Reading a minibinder interface on an ASCH domain-containing protein

Target, an ASCH domain-containing protein from Bacilli (possibly one domain of a longer chain): METKIKQFWDDFAAEHGLVNVSEPEAWSFGTDADTLAQLVKQGIKTATTSGFELYAFDNDPLPKVGEYNIILDSQNEPVCVTKTKVVEVLPFKYISAEHAYHEGEGDRSYDYWHQVHVDFFTKEYASYNATFTPESKCVCEVFELVE

Starting binder, a minibinder of 77 residues: NEEIRRELEELEEEFASSSPEIVEKFKDQYIMARGIALNALENPGDEEAAEIALLSLDRAREKMQKAALGLSTIDRI

Computed backbone of the complex, before any changes:
């Protein structure tokens, strides 16, 4: 983990009394990284979605309940820390309007959320020589801001 | 085709300079991106193949760069 991010985590963990916790994941959102990071920091965005098949392709484990995440901005500067509360895998077409609302994007409507995610995943899956469809499984995470 | 060749060269440089751990993690994605790029170069005029090639090359390089920084490579939105 990059030195500035590692130092941020060491300081954060010490300040919050986090002892013997798993190492956090550090990442920025795949689109509008600055905007979405601020939505998380403001408590508006408490959920996120990723493509399930991509974890196997990248040889990455799925996210797990109880993991800490360092949310980065577009310059890879730490913005805030979250803790994963829920991980659910389901087809894209079954993701609820409630989940879409908690992703906090745009007007928080399902229609806005749906179009943004179709556009994003269509391009992302194409980069893997794969096709995103309404049947494609997604990883839906709910998280809480660690204050 | 010039852009595809340039992006393929950049990916090859990223792969060659990466640690053994990153190489092992992303070798299959590198092989896939290279194959997609080579197919696009063998089929000039196929605009969809060229678009997919550029997306695949850029994504593979970006993931290796993120992994080198200790960052997660799966995009959340």
């Amino acid at each position: 983990m990059e030195t500035k991010i590692k130092q941020f985590w060491d300081d954060f963990a010490a300040e919050h009394g986090l002892v013997n916790v798993s190492e956090p994941e550090a990442w920025s959102f795949g689109t509008d990284a600055d905007t979405l990071a601020q939505l998380v920091k403001q408590g508006i965005k408490t959920a996120t979605t990723s493509g399930f098949e991509l974890y196997a392709f990248d040889n990455d484990p799925l996210p797990k309940v109880g993991e800490y995440n360092i949310i980065l901005d577009s310059q890879n500067e730490p913005v805030c820390v979250t803790k994963t509360k829920v991980v659910e895998v389901l087809p894209f077409k079954y993701i609820s309007a409630e989940h879409a609302y908690h992703e906090g994007e745009g007007d928080r409507s399902y229609d806005y959320w749906h179009q943004v995610h179709v556009d994003f995943f269509t391009k992302e899956y194409a980069s893997y020589n794969a096709t995103f469809t309404p049947e494609s499984k997604c990883v839906c995470e709910v998280f809480e801001l660690v204050e | 085709n010039e852009e595809i060749r340039r992006e393929l060269e950049e990916l090859e440089e990223e792969f060659a300079s990466s640690s053994p751990e990153i190489v092992e993690k992303f070798k299959d994605q590198y092989i896939m991106a290279r194959g997609i790029a080579l197919n696009a170069l063998e089929n000039p005029g196929d605009e969809e193949a060229a678009e997919i090639a550029l997306l695949s090359l850029d994504r593979a390089r970006e993931k290796m760069q993120k992994a080198a920084l200790g960052l997660s490579t799966i995009d959340r939105i």

Everything said here about structure and binding is computed, not measured in a laboratory. Whether any of these designs binds in reality is unknown.

The modelled site has three neighbouring parts. One is acidic and aromatic: the target's L54, Y55, F57, D58 and D60. The second is a helical stretch around the target's E124, S127 and Y128, with N129 just beyond. The third includes the target's E25, A26 and W27, along with F29, T48, H117, F120 and E141. The binder meets the first two mainly with its helices 2 and 3, and the third with its C-terminal loop, L71 to I77. In the starting design, K25 forms a salt bridge with the target's D60, K63 one with D58, and R76 one with E141. Each round below tests one or two mutations on the working design, the best one so far.

1. What do S72I and D75K, both in the C-terminal loop, do together? The pair is predicted to bind worse, so the starting design remains the working design. S72 packs on the target's W27; I72 also reaches E25, D60 and P61. D75 sits near E124, a like charge, whereas K75 forms salt bridges with D58 and D60. But K75 now also packs on L54 and Y55, which binder residue I74 no longer touches. Perhaps the lysine gains its contacts at I74's expense, though the pair cannot show which mutation matters.

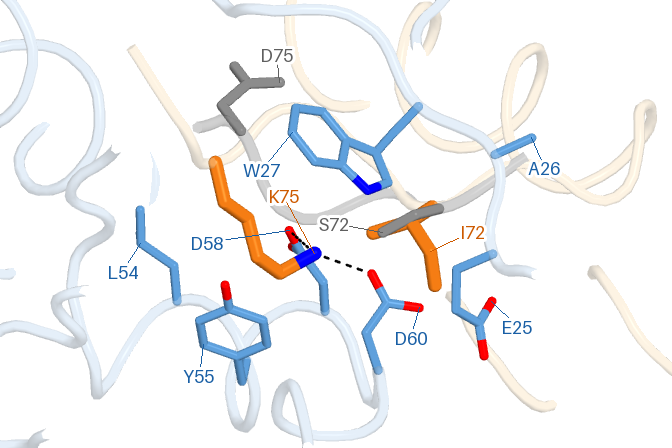
S72I and D75K, with the old side chains gray, the new ones orange and the target's E25, A26, W27, L54, Y55, D58 and D60 blue. Here and below, any dashes link polar atoms that lie close in one sampled model; some don't hold up in repeat predictions, and the text doesn't count them.

2. Does leucine suit position 72, as S72L? The predicted effect is strongly negative, and the serine stays. S72 packs on the target's W27 and pairs backbone to backbone with A26. With L72 the prediction no longer places the binder reliably, so there are no new contacts to compare, and the cause remains open.

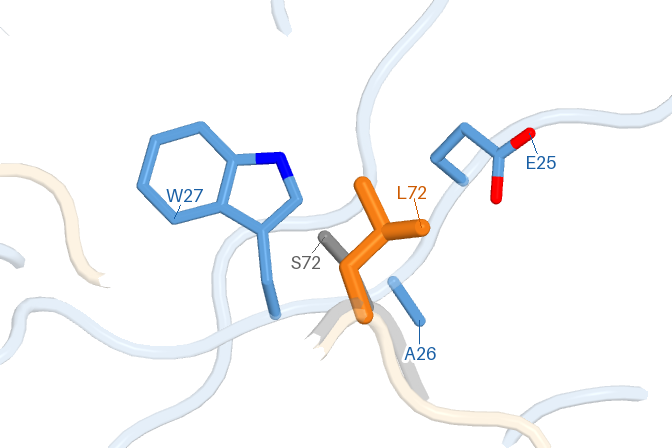
S72L beside the target's E25, A26 and W27.

3. What if S72I is joined by L69V, at the end of helix 3? This pair is far inferior by the score and is not kept. L69 pairs with the target's E2 through backbone alone, a bond that valine could in principle also make. The modelled complex is too uncertain to show whether it does. I72 did have a readable pose in round 1, beside K75, so the isoleucine alone need not be to blame.

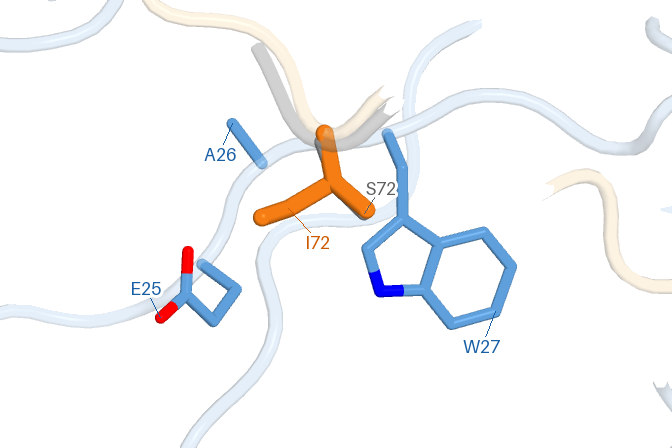
S72I beside the target's E25, A26 and W27.

4. How does the interface take S56R in helix 3 with I74P in the loop? It is predicted to bind worse, and the working design is unchanged. R56 keeps the side-chain hydrogen bond to the backbone of the target's S127 and spreads onto Y128 and N129. P74 keeps Y55 and D60 but loses L54 and D58, which I74 had covered. A plausible reason is that proline's smaller side chain covers less of this patch, but the two mutations are not separated.

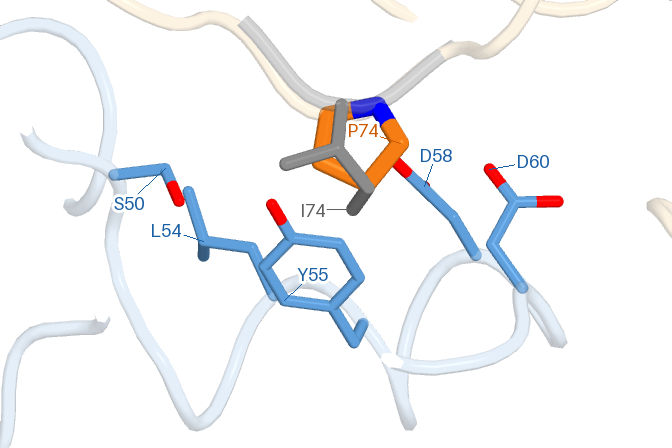
I74P beside the target's S50, L54, Y55, D58 and D60.

5. Can K25E and R76H replace two positively charged residues? Together they are predicted to bind far worse, so both original residues stay. K25 forms a salt bridge with the target's D60, and R76 forms one with E141 while packing on W27, F29 and T48. The new pose is not dependable enough to read. The likely problem is charge: glutamate is negative, like D60, and histidine is often neutral, so it makes a weaker partner for E141.

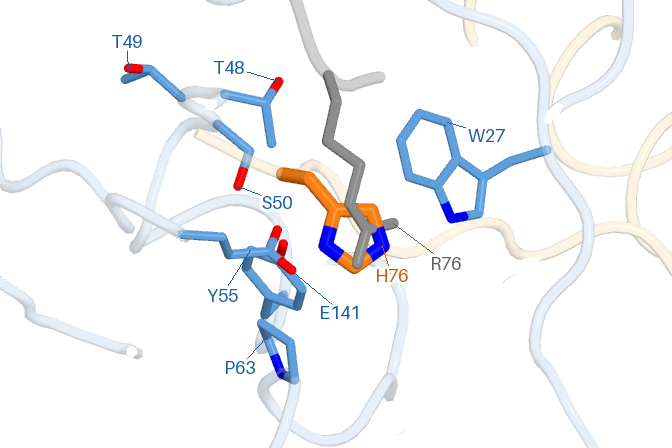
R76H laid onto the earlier design's pose, near the target's W27, T48, T49, S50, Y55, P63 and E141.

6. What follows from changing two nonpolar residues, M32F in helix 2 and I77V at the C-terminus? The result is much inferior by the score, and neither is carried forward. M32 packs on the target's Y128, and I77 on T31, H117 and F120. Phenylalanine is bulkier than methionine, and valine smaller than isoleucine, but without a trustworthy pose neither change can be singled out.

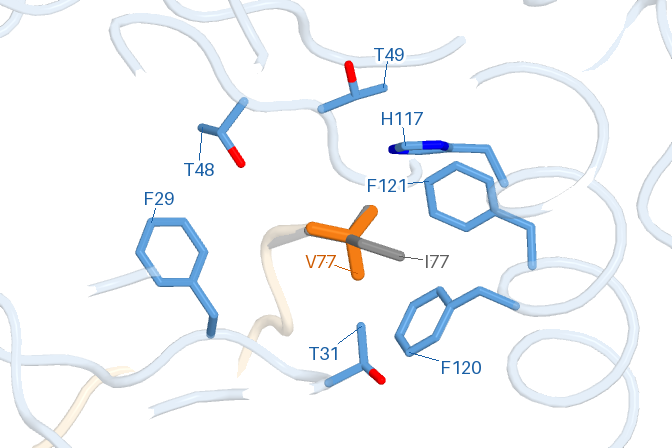
I77V beside the target's F29, T31, T48, T49, H117, F120 and F121.

7. Is arginine a fair swap for lysine, tested as K63R with L69N? This combination is predicted to bind far worse, and the working design stands. K63 has a salt bridge with the target's D58 and a hydrogen bond to Y128, while L69 pairs with E2 through backbone. Arginine keeps the positive charge, so losing charge at 63 cannot be the explanation. The model does not settle on a clear complex, and the fault may lie with either mutation.

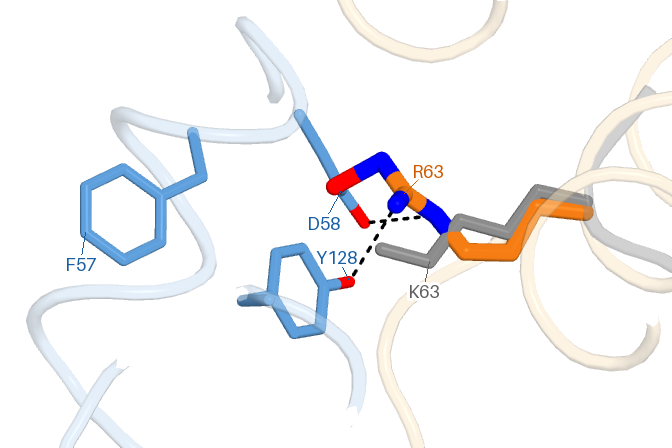
K63R beside the target's F57, D58 and Y128.

8. Does an aromatic ring at position 72 help, as S72F? The predicted effect is neutral, and the working design is kept. F72 still packs on the target's W27 and holds the backbone pairing with A26, and it adds E25, Y55 and D60. Elsewhere, L71 loses its packing on A26 and T73 its hydrogen bond to D58. The extra contacts may simply be offset by those losses.

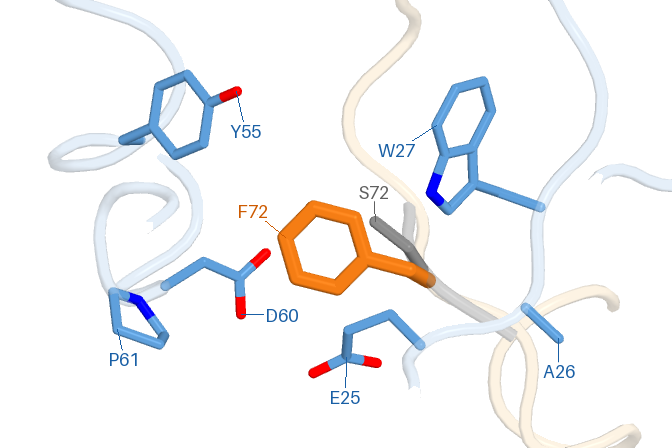
S72F beside the target's E25, A26, W27, Y55, D60 and P61.

9. What do K25Q in helix 2 and S72R in the loop do as a pair? They are superior by the score, and both enter the working design. Q25 gives up the salt bridge with the target's D60 but gains a side-chain hydrogen bond to the backbone of D58, and its own backbone still bonds to N59. R72 keeps W27 and A26, forms salt bridges with E25, D60 and E67, and reaches the backbone of P61. A positive charge among three acids probably suits position 72, although the pair does not isolate it.

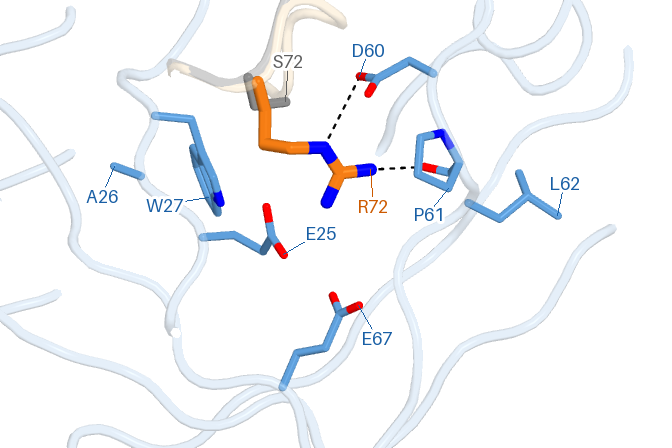
S72R beside the target's E25, A26, W27, D60, P61, L62 and E67.

10. Can a mutation away from the interface matter, as with L38E in helix 2? This one is predicted to bind better, and E38 is carried forward. Neither the leucine nor the glutamate has a lasting contact with the target. The contacts therefore do not explain the gain, and it should not be read as a new attraction to the target.

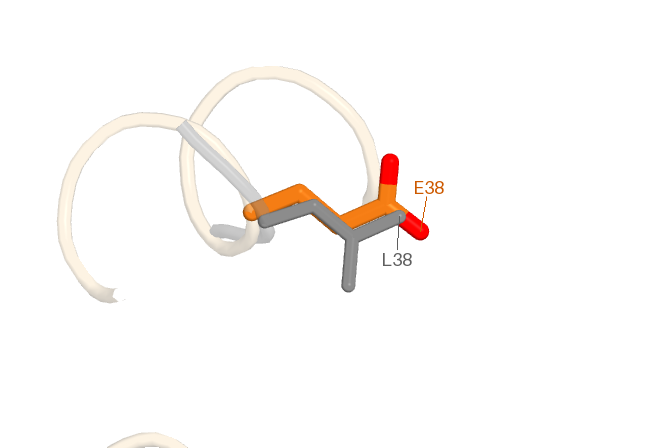
L38E, with no target residue close enough to be drawn.

11. What changes with I36M in helix 2 and I77Y at the C-terminus? The predicted effect is positive, and both join the working design. I36 only grazes the target's N129, while M36 packs against it. Y77 keeps T31, H117, F120 and the backbone hydrogen bonds to K45, T48 and T49, adds L36, E105 and V116, and gives up G30. The larger side chains may help by touching more of the target, but the round does not say which one counts.

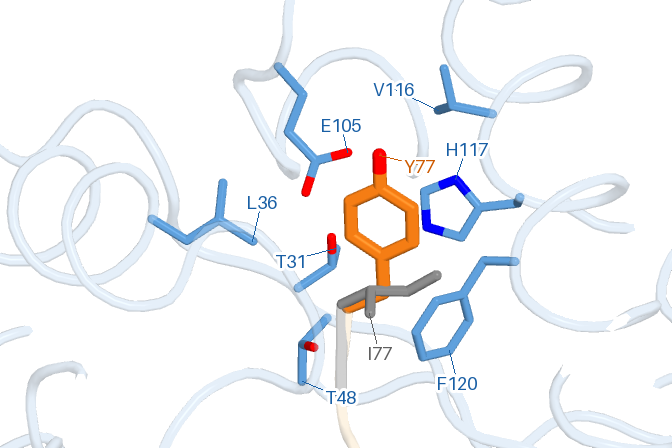
I77Y beside the target's T31, L36, T48, E105, V116, H117 and F120.

12. Does it pay to move the tyrosine, with D75Y and Y77I? By the score the swap makes next to no difference, so D75 and Y77 stay. Y75 still packs on the target's G30, adds F120 and E124, and removes a like charge from beside E124. I77 loses L36, E105 and V116, along with the backbone bond to K45. What one position gains, the other seems to give back.

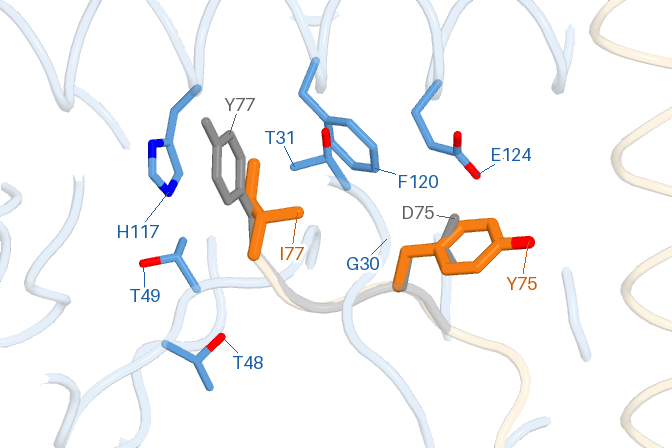
D75Y and Y77I beside the target's G30, T31, T48, T49, H117, F120 and E124.

13. How do Q29E in helix 2 and S56Q in helix 3 fare? Together they are predicted to bind far worse, and both are dropped. Q29 bonds to the target's D58 and to the backbone of F57, and packs on Y128. E29 loses all of this and sits near D58 with the same charge. Q56 still packs on S127 but loses the hydrogen bond to its backbone. Repulsion between E29 and D58 is a likely contributor, though S56Q may add to the loss.

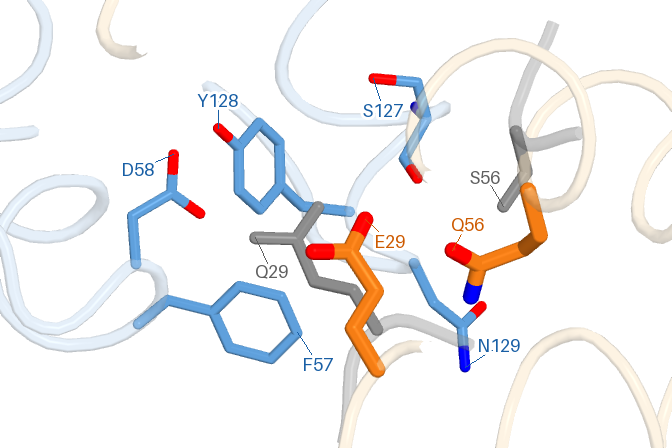
Q29E and S56Q beside the target's F57, D58, S127, Y128 and N129.

14. Can L55Q and R76M be tolerated? The pair is inferior by the score, and the working design does not change. Q55 still packs on the target's K123 but no longer on S127. M76 keeps W27, F29 and the backbone pairing with G30, yet loses T48 and the salt bridge with E141. Methionine has no charge to offer E141, which may account for part of the drop.

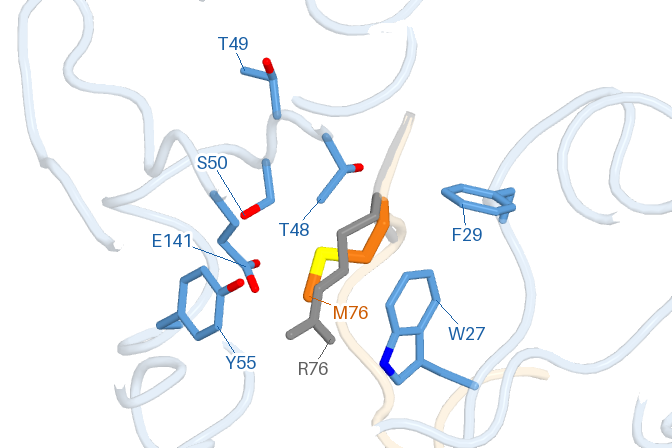
R76M beside the target's W27, F29, T48, T49, S50, Y55 and E141.

15. What does Y77I do alone? The prediction barely separates it from the working design, which keeps its tyrosine. I77 gives up the target's L36, E105 and V116 but regains G30, adds F121 and keeps all three backbone hydrogen bonds. The pocket apparently accepts either nonpolar side chain, so Y77 cannot be assumed to have produced the gain in round 11.

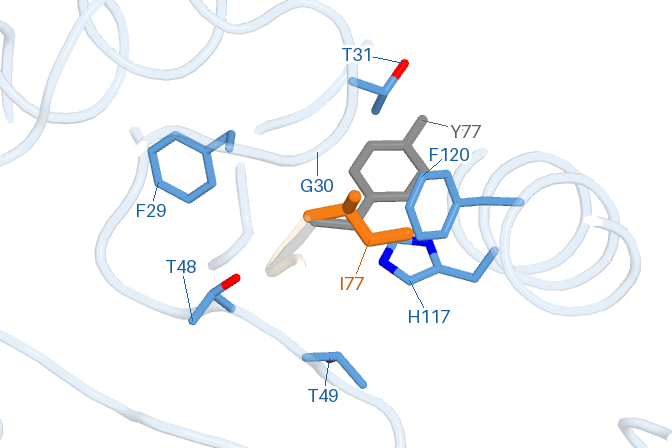
Y77I beside the target's F29, G30, T31, T48, T49, H117 and F120.

16. Would charged residues work, as F26E in helix 2 and Y77R at the C-terminus? They are predicted to bind worse, and neither is kept. F26 packs on the target's D58, while E26 has no stable contact. R77 forms a salt bridge with E105 but loses L36. Nearby, Q25 loses its hydrogen bonds to D58 and N59. A negative residue near D58 is a reasonable suspect, but R77 was changed at the same time.

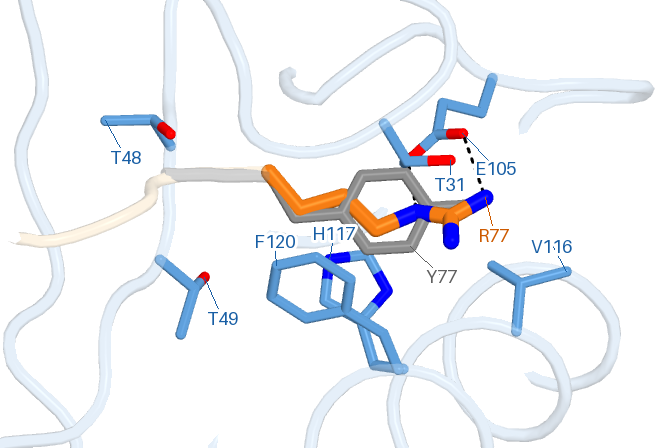
Y77R beside the target's T31, T48, T49, E105, V116, H117 and F120.

17. What about Q29T and M32L, both in helix 2? This pair is superior by the score and becomes part of the working design. T29 gives up the hydrogen bonds of Q29 and only brushes the target's F57 and D58. L32 keeps Y128 and N129 and adds F57, while R59 gains a salt bridge with D58. Nonpolar leucine against aromatic F57 is a sensible match, though the two mutations were not tested apart.

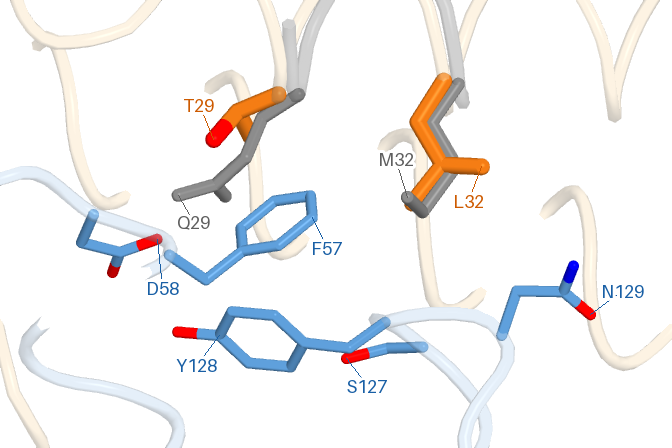
Q29T and M32L beside the target's F57, D58, S127, Y128 and N129.

18. Do D58T in the binder's helix 3 and D75Y in its loop add anything? They are predicted to bind worse, and the working design is retained. Binder position 58 has no steady contact before or after. Y75 leaves the target's G30 for L54, Y55, D58 and D60, with hydrogen bonds to both acids. Meanwhile L32 loses F57, and R59 trades its salt bridge with the target's D58 for one with E124. Those losses may outweigh the tyrosine's new contacts.

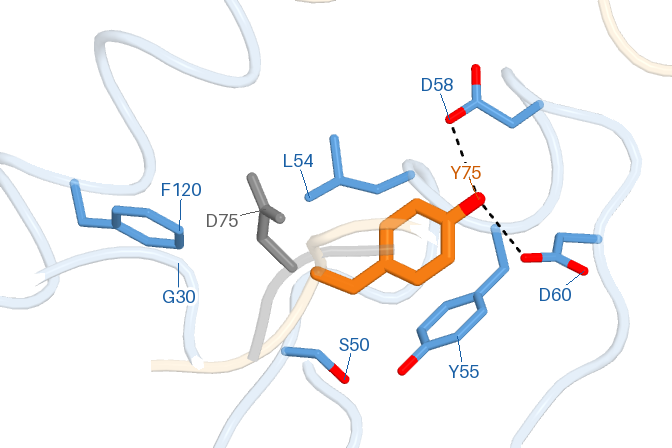
D75Y beside the target's G30, S50, L54, Y55, D58, D60 and F120.

The best design overall is the one from round 17, which carries K25Q, Q29T, M32L, I36M, L38E, S72R and I77Y. It is predicted to bind far better than the starting design.

Final binder: NEEIRRELEELEEEFASSSPEIVEQFKDTYILARGMAENALENPGDEEAAEIALLSLDRAREKMQKAALGLRTIDRY

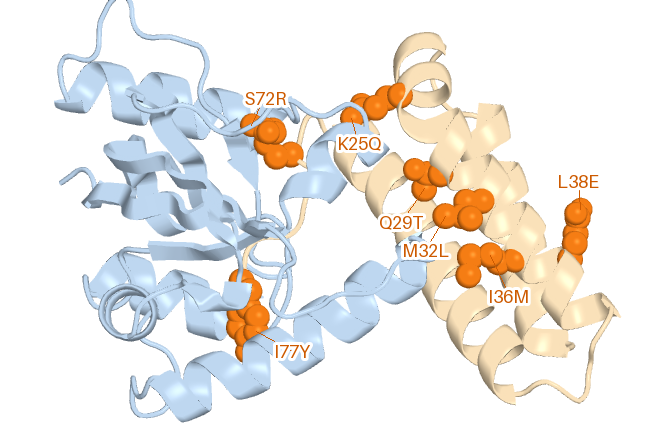
The whole final complex, with the target pale blue, the binder pale orange and the side chains that differ from the start shown as orange spheres.

What does this target want from a binder? The predictions favor positive charge where the target is acidic. R72 answers E25 and D60, R76 answers E141, and K63 and R59 answer D58. Position 72 tolerates phenylalanine, but leucine does badly there, and isoleucine appears only in losing pairs. Both replacements of R76 lose as well, each with a partner mutation. K63 is best left alone, since even arginine fails there, although L69N came with it.

In helix 2, the predictions favor nonpolar residues at 26 and 32, facing D58 and the F57, Y128 and N129 patch, and uncharged residues at 25 and 29. Glutamate at 25, 26 or 29 always appears in a losing pair, as expected so close to the target's acids. In helix 3, a small serine at 56 fits S127; arginine and glutamine there both come in losing pairs. In the loop, I74 covers L54, Y55, D58 and D60 better than proline does.

At 77 the predictions favor a nonpolar or aromatic side chain: tyrosine and isoleucine score alike, while valine and arginine occur only in losing pairs. D75 lies near a like charge, yet neither lysine nor tyrosine improves on it. The gain from L38E is a reminder that contacts do not explain everything, and mutations tested only in pairs deserve separate tests before anyone leans on them.